Designing an antibody Fv against a Pseudoalteromonas CENP-V/GFA domain-containing protein

An aspartate flanked by two more aspartates marks this site on the target, a CENP-V/GFA domain-containing protein from Pseudoalteromonas.

Target sequence: MAREYNGGCLCGNIRFVATGEARNPHTCSCKMCQRHSGSLTQVWVEFDKKDVNWVGPGGIPKTWRSSDYSSRSFCDVCGSTLGAIDDDPVIALVLGTFDSPNRVALRPTSHSYVSKKPKWWHVNAEV

Starting Fv: VH: EVQLLESGPELVRLGASVKVSCKASGYTETPYSDYWVKQSHGKSLEWIGYIRAEIGSISYNQKFKGKATLTVDKSSSTAFMHLNSLTSEDSAVYYCARRLHTFDPDSSNLYWGQGTSVTVSS VL: DIVMTQAAPSVPVTPGESVSISCRSSKSLVDQVGLTQLYWFLQRPGQSPQLLIYRASNRYSGVPDRFSGSGSGTAFTLRISKVEAEDVGVYYCMQEEDTPQTFGGGTKLDVK

The predicted pose of the binder on its target:
């Protein structure tokens, strides 16, 4: 499988190229993920920080320090959520920003905080 | 304050396996990452990897990939590190550490176990 | 891997004196969000490591104010004023800018 992943924000200002292993694709329905994204469920995939290069005209995305271990990233031009940059040297990218999200290596294998979503909201991916 | 208690010293044979446990007490509901660190006699500390069971995240130092397997039993708040195919180079003290992930950006919350001595006999 | 270098393997000190311990990294430890991912640990004889300083200059809870951290980029200093006998041990710097996280070789503080 190809080990290069491309994506970015809605307006094109923030773009990434992620290489190496796409780790731990998962969904999260915690309240912070809901509020940050405006969606009931966010889909994440993780890369080593060194394997993510920001290649768009806007460079590195704007961030907000959301906790003692992580900063949430977004495009400050169009508002798109990009991911999170952790003190553990991991960059988590939201799957909706990927140009080609329908790849086997990106399919969620677990679901976090499922009790925090509305009961009528169902998330199904082959796990 | 979180206290981490590791399993006791292990004397194991060349080629065998060992499983080190790290049990937390006193604090249970805050998300956390568990780290494992190796210290060979007279040497510096070496990061093995971490596991963040709440979201399924696991990262290994490439040097230990295939050697170490990290797991967590969330119900008992116990982290485990399994080392396989032991050689004399695996003889070391192994530490677990737990970083709590709080929403206070001005803090850091890191706790260490007491260390587990693993001795591989020929 | 980022190489962390502590040039002095040992520093003798008399109680009441001040000491500085240096650490250098092979790459800048300032991350994409502007935080410096450098940590200082003390390992007393027979004990596990304990965190002293996080993100270059922040004292961990319960650490006396005689400990202070400074530096940015690739050069860092841990300063201990008025050294006490209990400060004996090995001091390690560690980086979390890149995986794998790496430690310096340690600097032994030999009190007396």
């Amino acid at each position: 499988m190809a080990r290069e992943y491309n994506g970015g924000c809605l307006c094109g200002n923030i773009r990434f190229v992620a290489t190496g292993e796409a780790r731990n694709p998962h969904t999260c329905s915690c309240k912070m993920c809901q509020r940050h994204s405006g969606s009931l469920t966010q889909v994440w995939v993780e890369f080593d920080k060194k394997d993510v290069n920001w290649v768009g005209p806007g460079g590195i995305p704007k961030t907000w320090r959301s906790s003692d271990y992580s900063s949430r990233s977004f495009c400050d031009v169009c508002g798109s959520t990009l991911g999170a940059i952790d003190d553990d040297p991991v960059i988590a990218l939201v799957l909706g920003t990927f140009d080609s999200p329908n790849r086997v290596a990106l399919r969620p294998t677990s679901h976090s905080y499922v009790s925090k979503k509305p009961k009528w909201w169902h998330v199904n991916a082959e796990v | 304050e979180v206290q981490l208690l590791e399993s006791g010293p292990e004397l194991v044979r060349l080629g065998a396996s060992v499983k080190v446990s790290c049990k937390a007490s006193g604090y249970t509901e805050t998300p956390y990452s568990d780290y494992w660190v190796k210290q060979s006699h007279g040497k510096s500390l070496e990061w093995i990897g971490y596991i963040r069971a709440e979201i399924g995240s696991i990262s290994y130092n490439q040097k230990f990939k295939g050697k170490a397997t990290l797991t967590v039993d969330k119900s008992s708040s116990t982290a485990f590190m399994h080392l396989n195919s032991l050689t004399s180079e695996d003889s070391a003290v192994y530490y677990c550490a737990r970083r709590l992930h709080t929403f206070d950006p001005d803090s850091s919350n890191l706790y260490w176990g007491q260390g587990t001595s693993v001795t591989v006999s020929s | 891997d980022i190489v962390m270098t502590q040039a002095a393997p040992s520093v003798p000190v008399t109680p009441g004196e001040s000491v500085s311990i240096s650490c250098r990294s092979s790459k800048s430890l300032v991350d994409q969000v502007g935080l410096t991912q450098l940590y200082w640990f003390l390992q007393r004889p027979g004990q596990s490591p304990q965190l002293l300083i996080y993100r270059a200059s922040n004292r961990y809870s319960g650490v006396p104010d005689r400990f202070s951290g400074s530096g940015s980029g690739t050069a860092f200093t841990l300063r201990i004023s008025k050294v006490e006998a209990e400060d004996v041990g090995v001091y390690y710097c560690m980086q979390e800018e890149d995986t794998p996280q790496t430690f310096g070789g340690g600097t032994k503080l030999d009190v007396k």

All structures and binding effects here come from computation, and none is an experimental finding. Binder residues carry HC or LC for the heavy or light chain, numbered sequentially along each. Unprefixed residues, such as that central aspartate, D87, belong to the target. Each step is compared with the template, the best design so far.

1. With LC E96S and LC T99S, the variant is predicted to bind far more strongly than the template. In CDR-L3, LC E96 sits near the like-charged D88, whereas serine hydrogen-bonds to the D87 backbone. LC S99 keeps a backbone hydrogen bond with K50 and adds packing against P89. Heavy-chain contacts also shift, with HC R99 losing its salt bridge to D88 and bonding to the D68 backbone. Relief of repulsion is a plausible cause, though neither replacement is tested alone. Both enter the template.

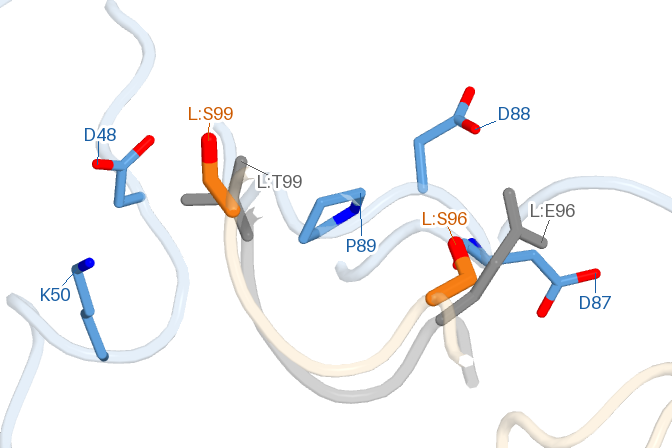
LC E96S and LC T99S with D48, K50, D87, D88 and P89; old side chains are gray, new ones orange and target residues blue. Throughout, dashed lines are the polar contacts of just the one model drawn; only those that persist from model to model count as bonds in the text.

2. After HC T102S, HC F103D and LC Q101I, predicted affinity is about level with the template. In CDR-H3, HC 102 loses its hydrogen bonds to D68 and HC 103 leaves M32, while LC 101 still rests against P89. The contacts do not explain why these losses cost so little. The template stays.

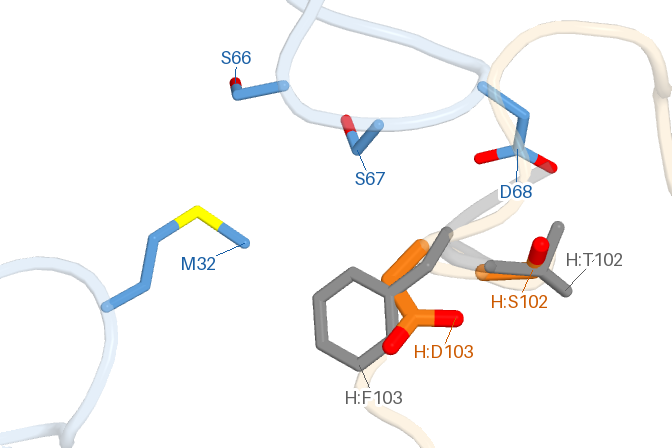
HC T102S and HC F103D with M32, S66, S67 and D68.

3. Under HC R99S, HC P105D and HC S107P, all in CDR-H3, modelled affinity moves downward. HC R99 forms a salt bridge with D87, bonds to the D68 backbone and lies against Y69; serine makes no lasting contact. HC 105 loosens its contact with R65, and HC 107 remains peripheral. Removing a positive charge and adding a negative one near aspartates probably hurts, although moving a proline may also reshape the loop. None is kept.

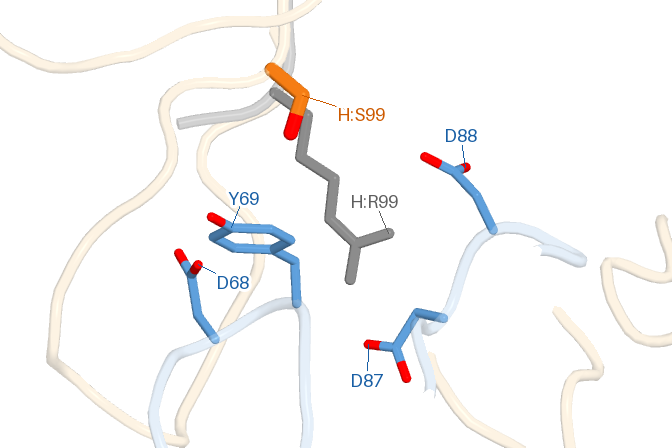
HC R99S with D68, Y69, D87 and D88.

4. Here HC G56N and LC L35Y raise predicted binding. In CDR-L1, leucine only grazes R65 and D87, whereas tyrosine packs against R65, as aromatic rings often do with arginine. The new CDR-H2 asparagine just brushes N24, and nearby HC E54 regains a backbone hydrogen bond with S112. Either replacement could contribute, and both are carried forward.

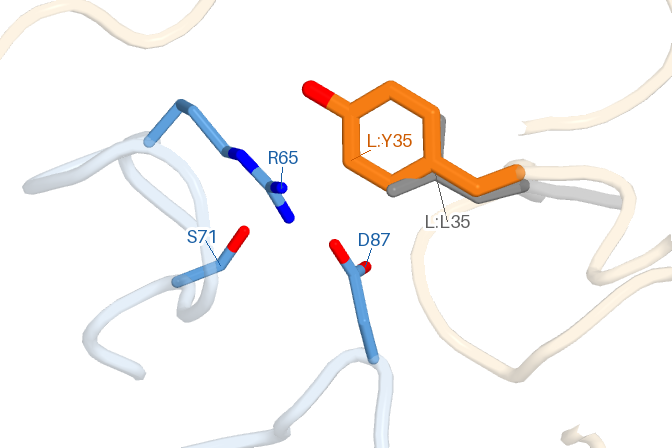
LC L35Y with R65, S71 and D87.

5. For HC R52K, LC Q32I and LC V33A, computed affinity is improved over the template. The arginine at HC 52 hardly engages the target, but lysine forms salt bridges with E46 and D86 and lies against Y69. LC 32 trades a hydrogen bond to W54 for packing among W54, I60, P61 and I85, a nonpolar patch that should suit isoleucine. LC 33 still touches T63 and I85. All three join the template.

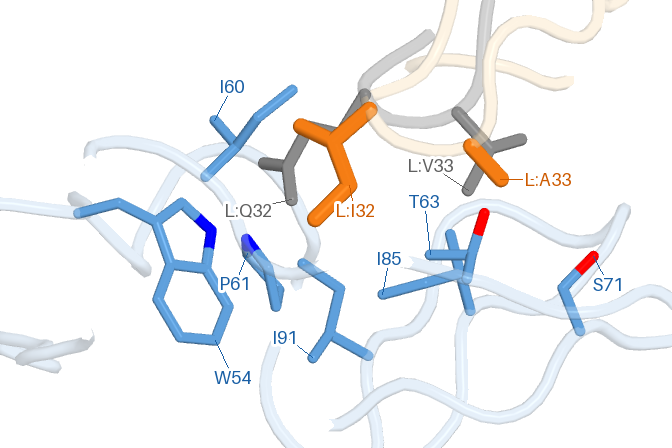
LC Q32I and LC V33A with W54, I60, P61, T63 and I85.

6. The variant with HC H101F and HC T102S is expected to bind about as strongly as the template. Phenylalanine preserves the ring contact with Y69 and adds S67. Serine loses the side-chain hydrogen bond to D68 but keeps those involving backbone, which may be enough. Neither is adopted.

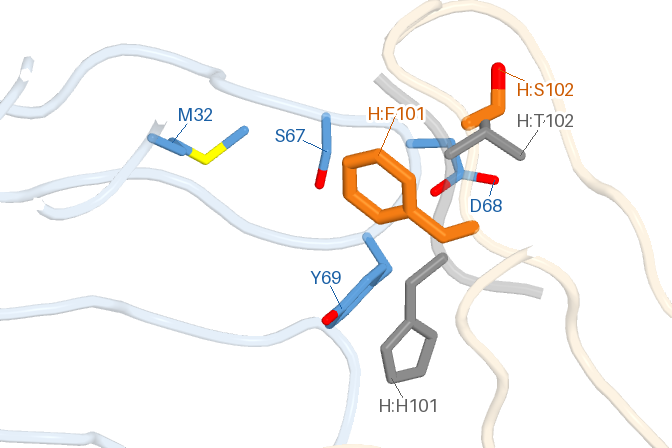
HC H101F and HC T102S with M32, S67, D68 and Y69.

7. After HC T28S and HC T102S, the binder shows roughly the template's predicted affinity. HC 28, in CDR-H1, has no stable target contact in either form. HC S102 again holds D68 through backbone bonds, suggesting that threonine's extra bond matters little. The template is unchanged.

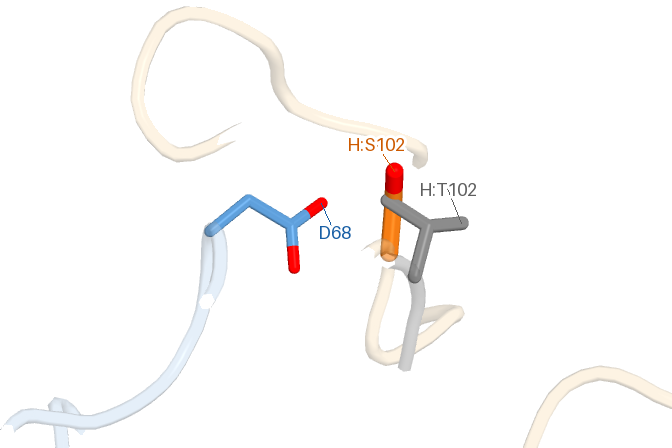
HC T102S with D68.

8. Under HC H101F and HC S108Y, modelled affinity scarcely moves. Either ring at HC 101 lies against Y69, and the new tyrosine only skims D68 and D87. HC S107 gains a hydrogen bond to D68 as HC N109 loses one, perhaps an even exchange. The pair is set aside.

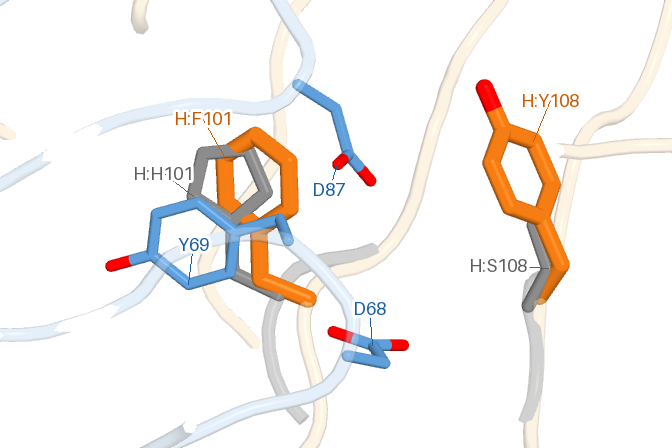
HC H101F and HC S108Y with D68, Y69 and D87.

9. Here HC K52F and LC S99D lower predicted binding sharply. Phenylalanine forfeits the salt bridges to E46 and D86 and the contact with Y69. LC D99 keeps serine's contacts with K50 and P89 but brings negative charge close to D48. Both changes plausibly worsen the charge match, and their shares cannot be separated. Both are dropped.

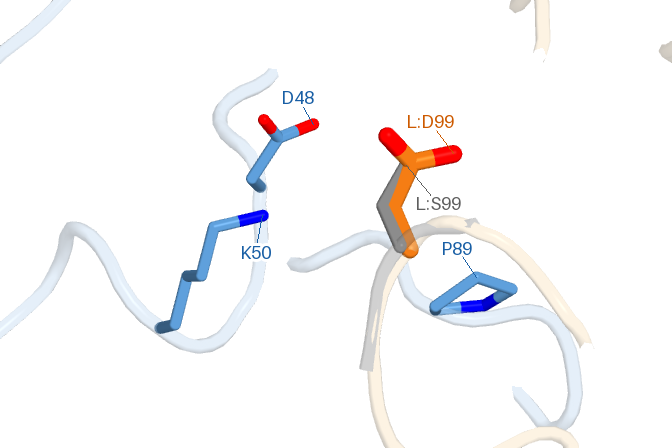
LC S99D with D48, K50 and P89.

10. For HC Y35R and LC R55F, computed affinity is diminished versus the template. In CDR-H1, arginine replaces tyrosine's hydrogen bond and packing at D88 with a salt bridge. In CDR-L2, phenylalanine rests against R65 and D87 but gives up the D87 salt bridge and a bond to the D68 backbone. The new contacts apparently fail to repay these losses, so the template stands.

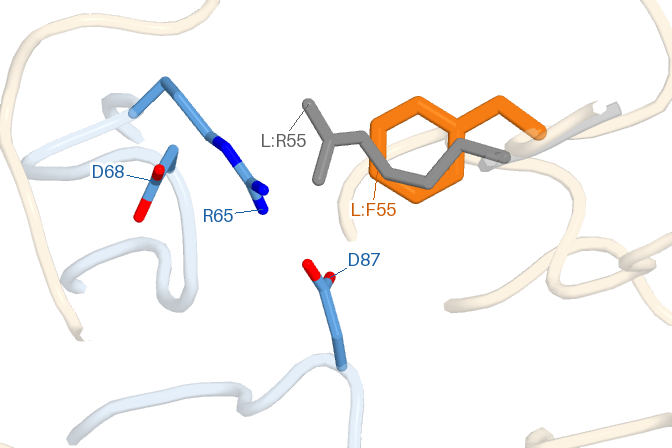
LC R55F with R65, D68 and D87.

11. With HC I55T and HC S108Y, the variant is predicted to bind about as well as the template. Threonine, branched like isoleucine, maintains the CDR-H2 contact with H26. The tyrosine again stays marginal, and HC N109 loses its bond to D68 at no evident cost. Neither is retained.

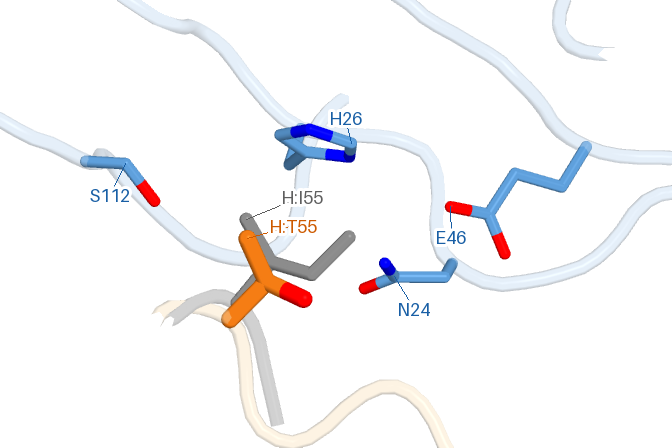
HC I55T with N24, H26, E46 and S112.

12. After LC A33V, LC S96R and LC Q101P, the binder shows a large loss in predicted affinity. Valine touches S71 instead of T63 while keeping I85. Arginine gains a salt bridge to D88 but loses serine's bond to the D87 backbone, and proline loses glutamine's bond to D88. Crowding or a distorted CDR-L3 may contribute, but no single cause is isolated. All are discarded.

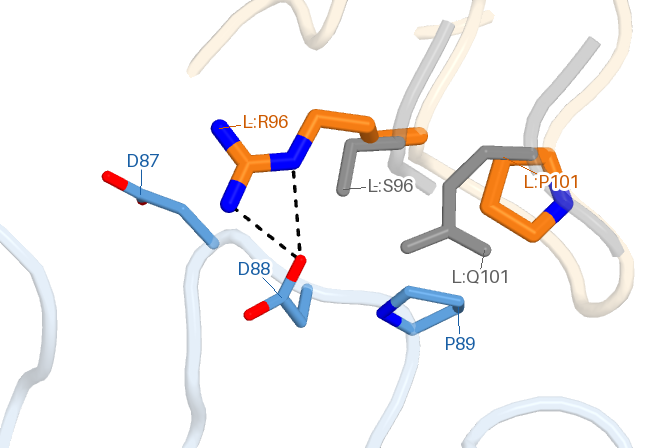
LC S96R and LC Q101P with D87, D88 and P89.

13. Under HC K52R and HC T102S, expected affinity stays about where it is. Arginine loses E46 but pairs with D86 and hydrogen-bonds to Y69, while serine keeps the backbone bonds with D68. Either positive residue seems to serve at HC 52, hinting that the gain in step 5 owes more to the LC replacements. The template remains.

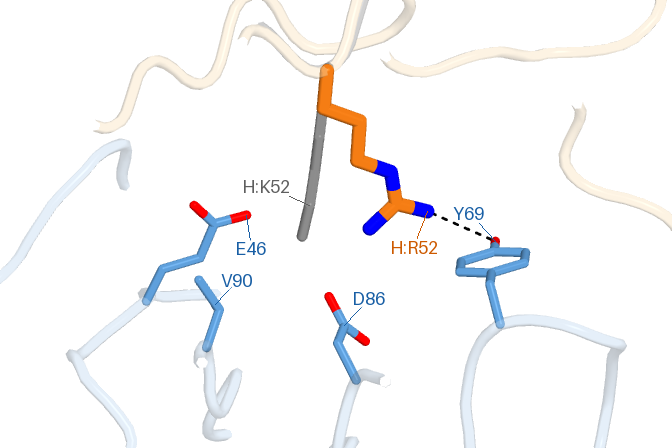
HC K52R with E46, Y69, D86 and V90.

14. Here HC F103T and HC P105E keep predicted binding about steady. Threonine largely lets go of M32, and glutamate lies against R65 as proline does, without forming a salt bridge. As in step 2, the ring at HC 103 appears dispensable. Neither replacement is carried forward.

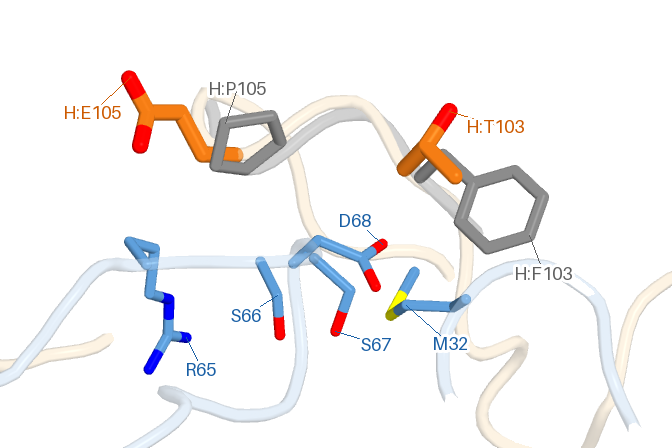
HC F103T and HC P105E with M32, R65, S66, S67 and D68.

The best design is the template from step 5, predicted to bind far better than the start, with a confidently modelled interface. It carries HC R52K, HC G56N, LC Q32I, LC V33A, LC L35Y, LC E96S and LC T99S.

Final Fv: VH: EVQLLESGPELVRLGASVKVSCKASGYTETPYSDYWVKQSHGKSLEWIGYIKAEINSISYNQKFKGKATLTVDKSSSTAFMHLNSLTSEDSAVYYCARRLHTFDPDSSNLYWGQGTSVTVSS VL: DIVMTQAAPSVPVTPGESVSISCRSSKSLVDIAGYTQLYWFLQRPGQSPQLLIYRASNRYSGVPDRFSGSGSGTAFTLRISKVEAEDVGVYYCMQSEDSPQTFGGGTKLDVK

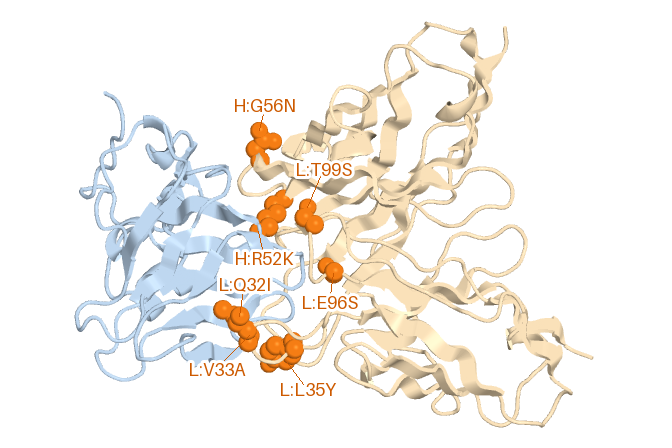
The final complex, with the target pale blue, the binder pale orange and side chains that differ from the start as orange spheres.

The predictions favor a binder that meets D86, D87 and D88 with well-placed positive charges and neutral hydrogen-bonding groups, though grouped replacements make each assignment an inference. That means lysine or arginine at HC 52, arginines at HC 99 and LC 55, a small polar residue at LC 96, and tyrosine at HC 35. Around this core, they favor a nonpolar LC 32 beside a small LC 33, an aromatic LC 35 against R65, and threonine or serine at HC 102 beside D68. HC 55, HC 101 and HC 103 tolerate the alternatives tried.

The predictions disfavor acids at LC 96 or LC 99 and removal of the positive residues facing D86 and D87. Adding positive charge is not enough, since both variants that introduce an arginine against D88 have lower predicted affinity.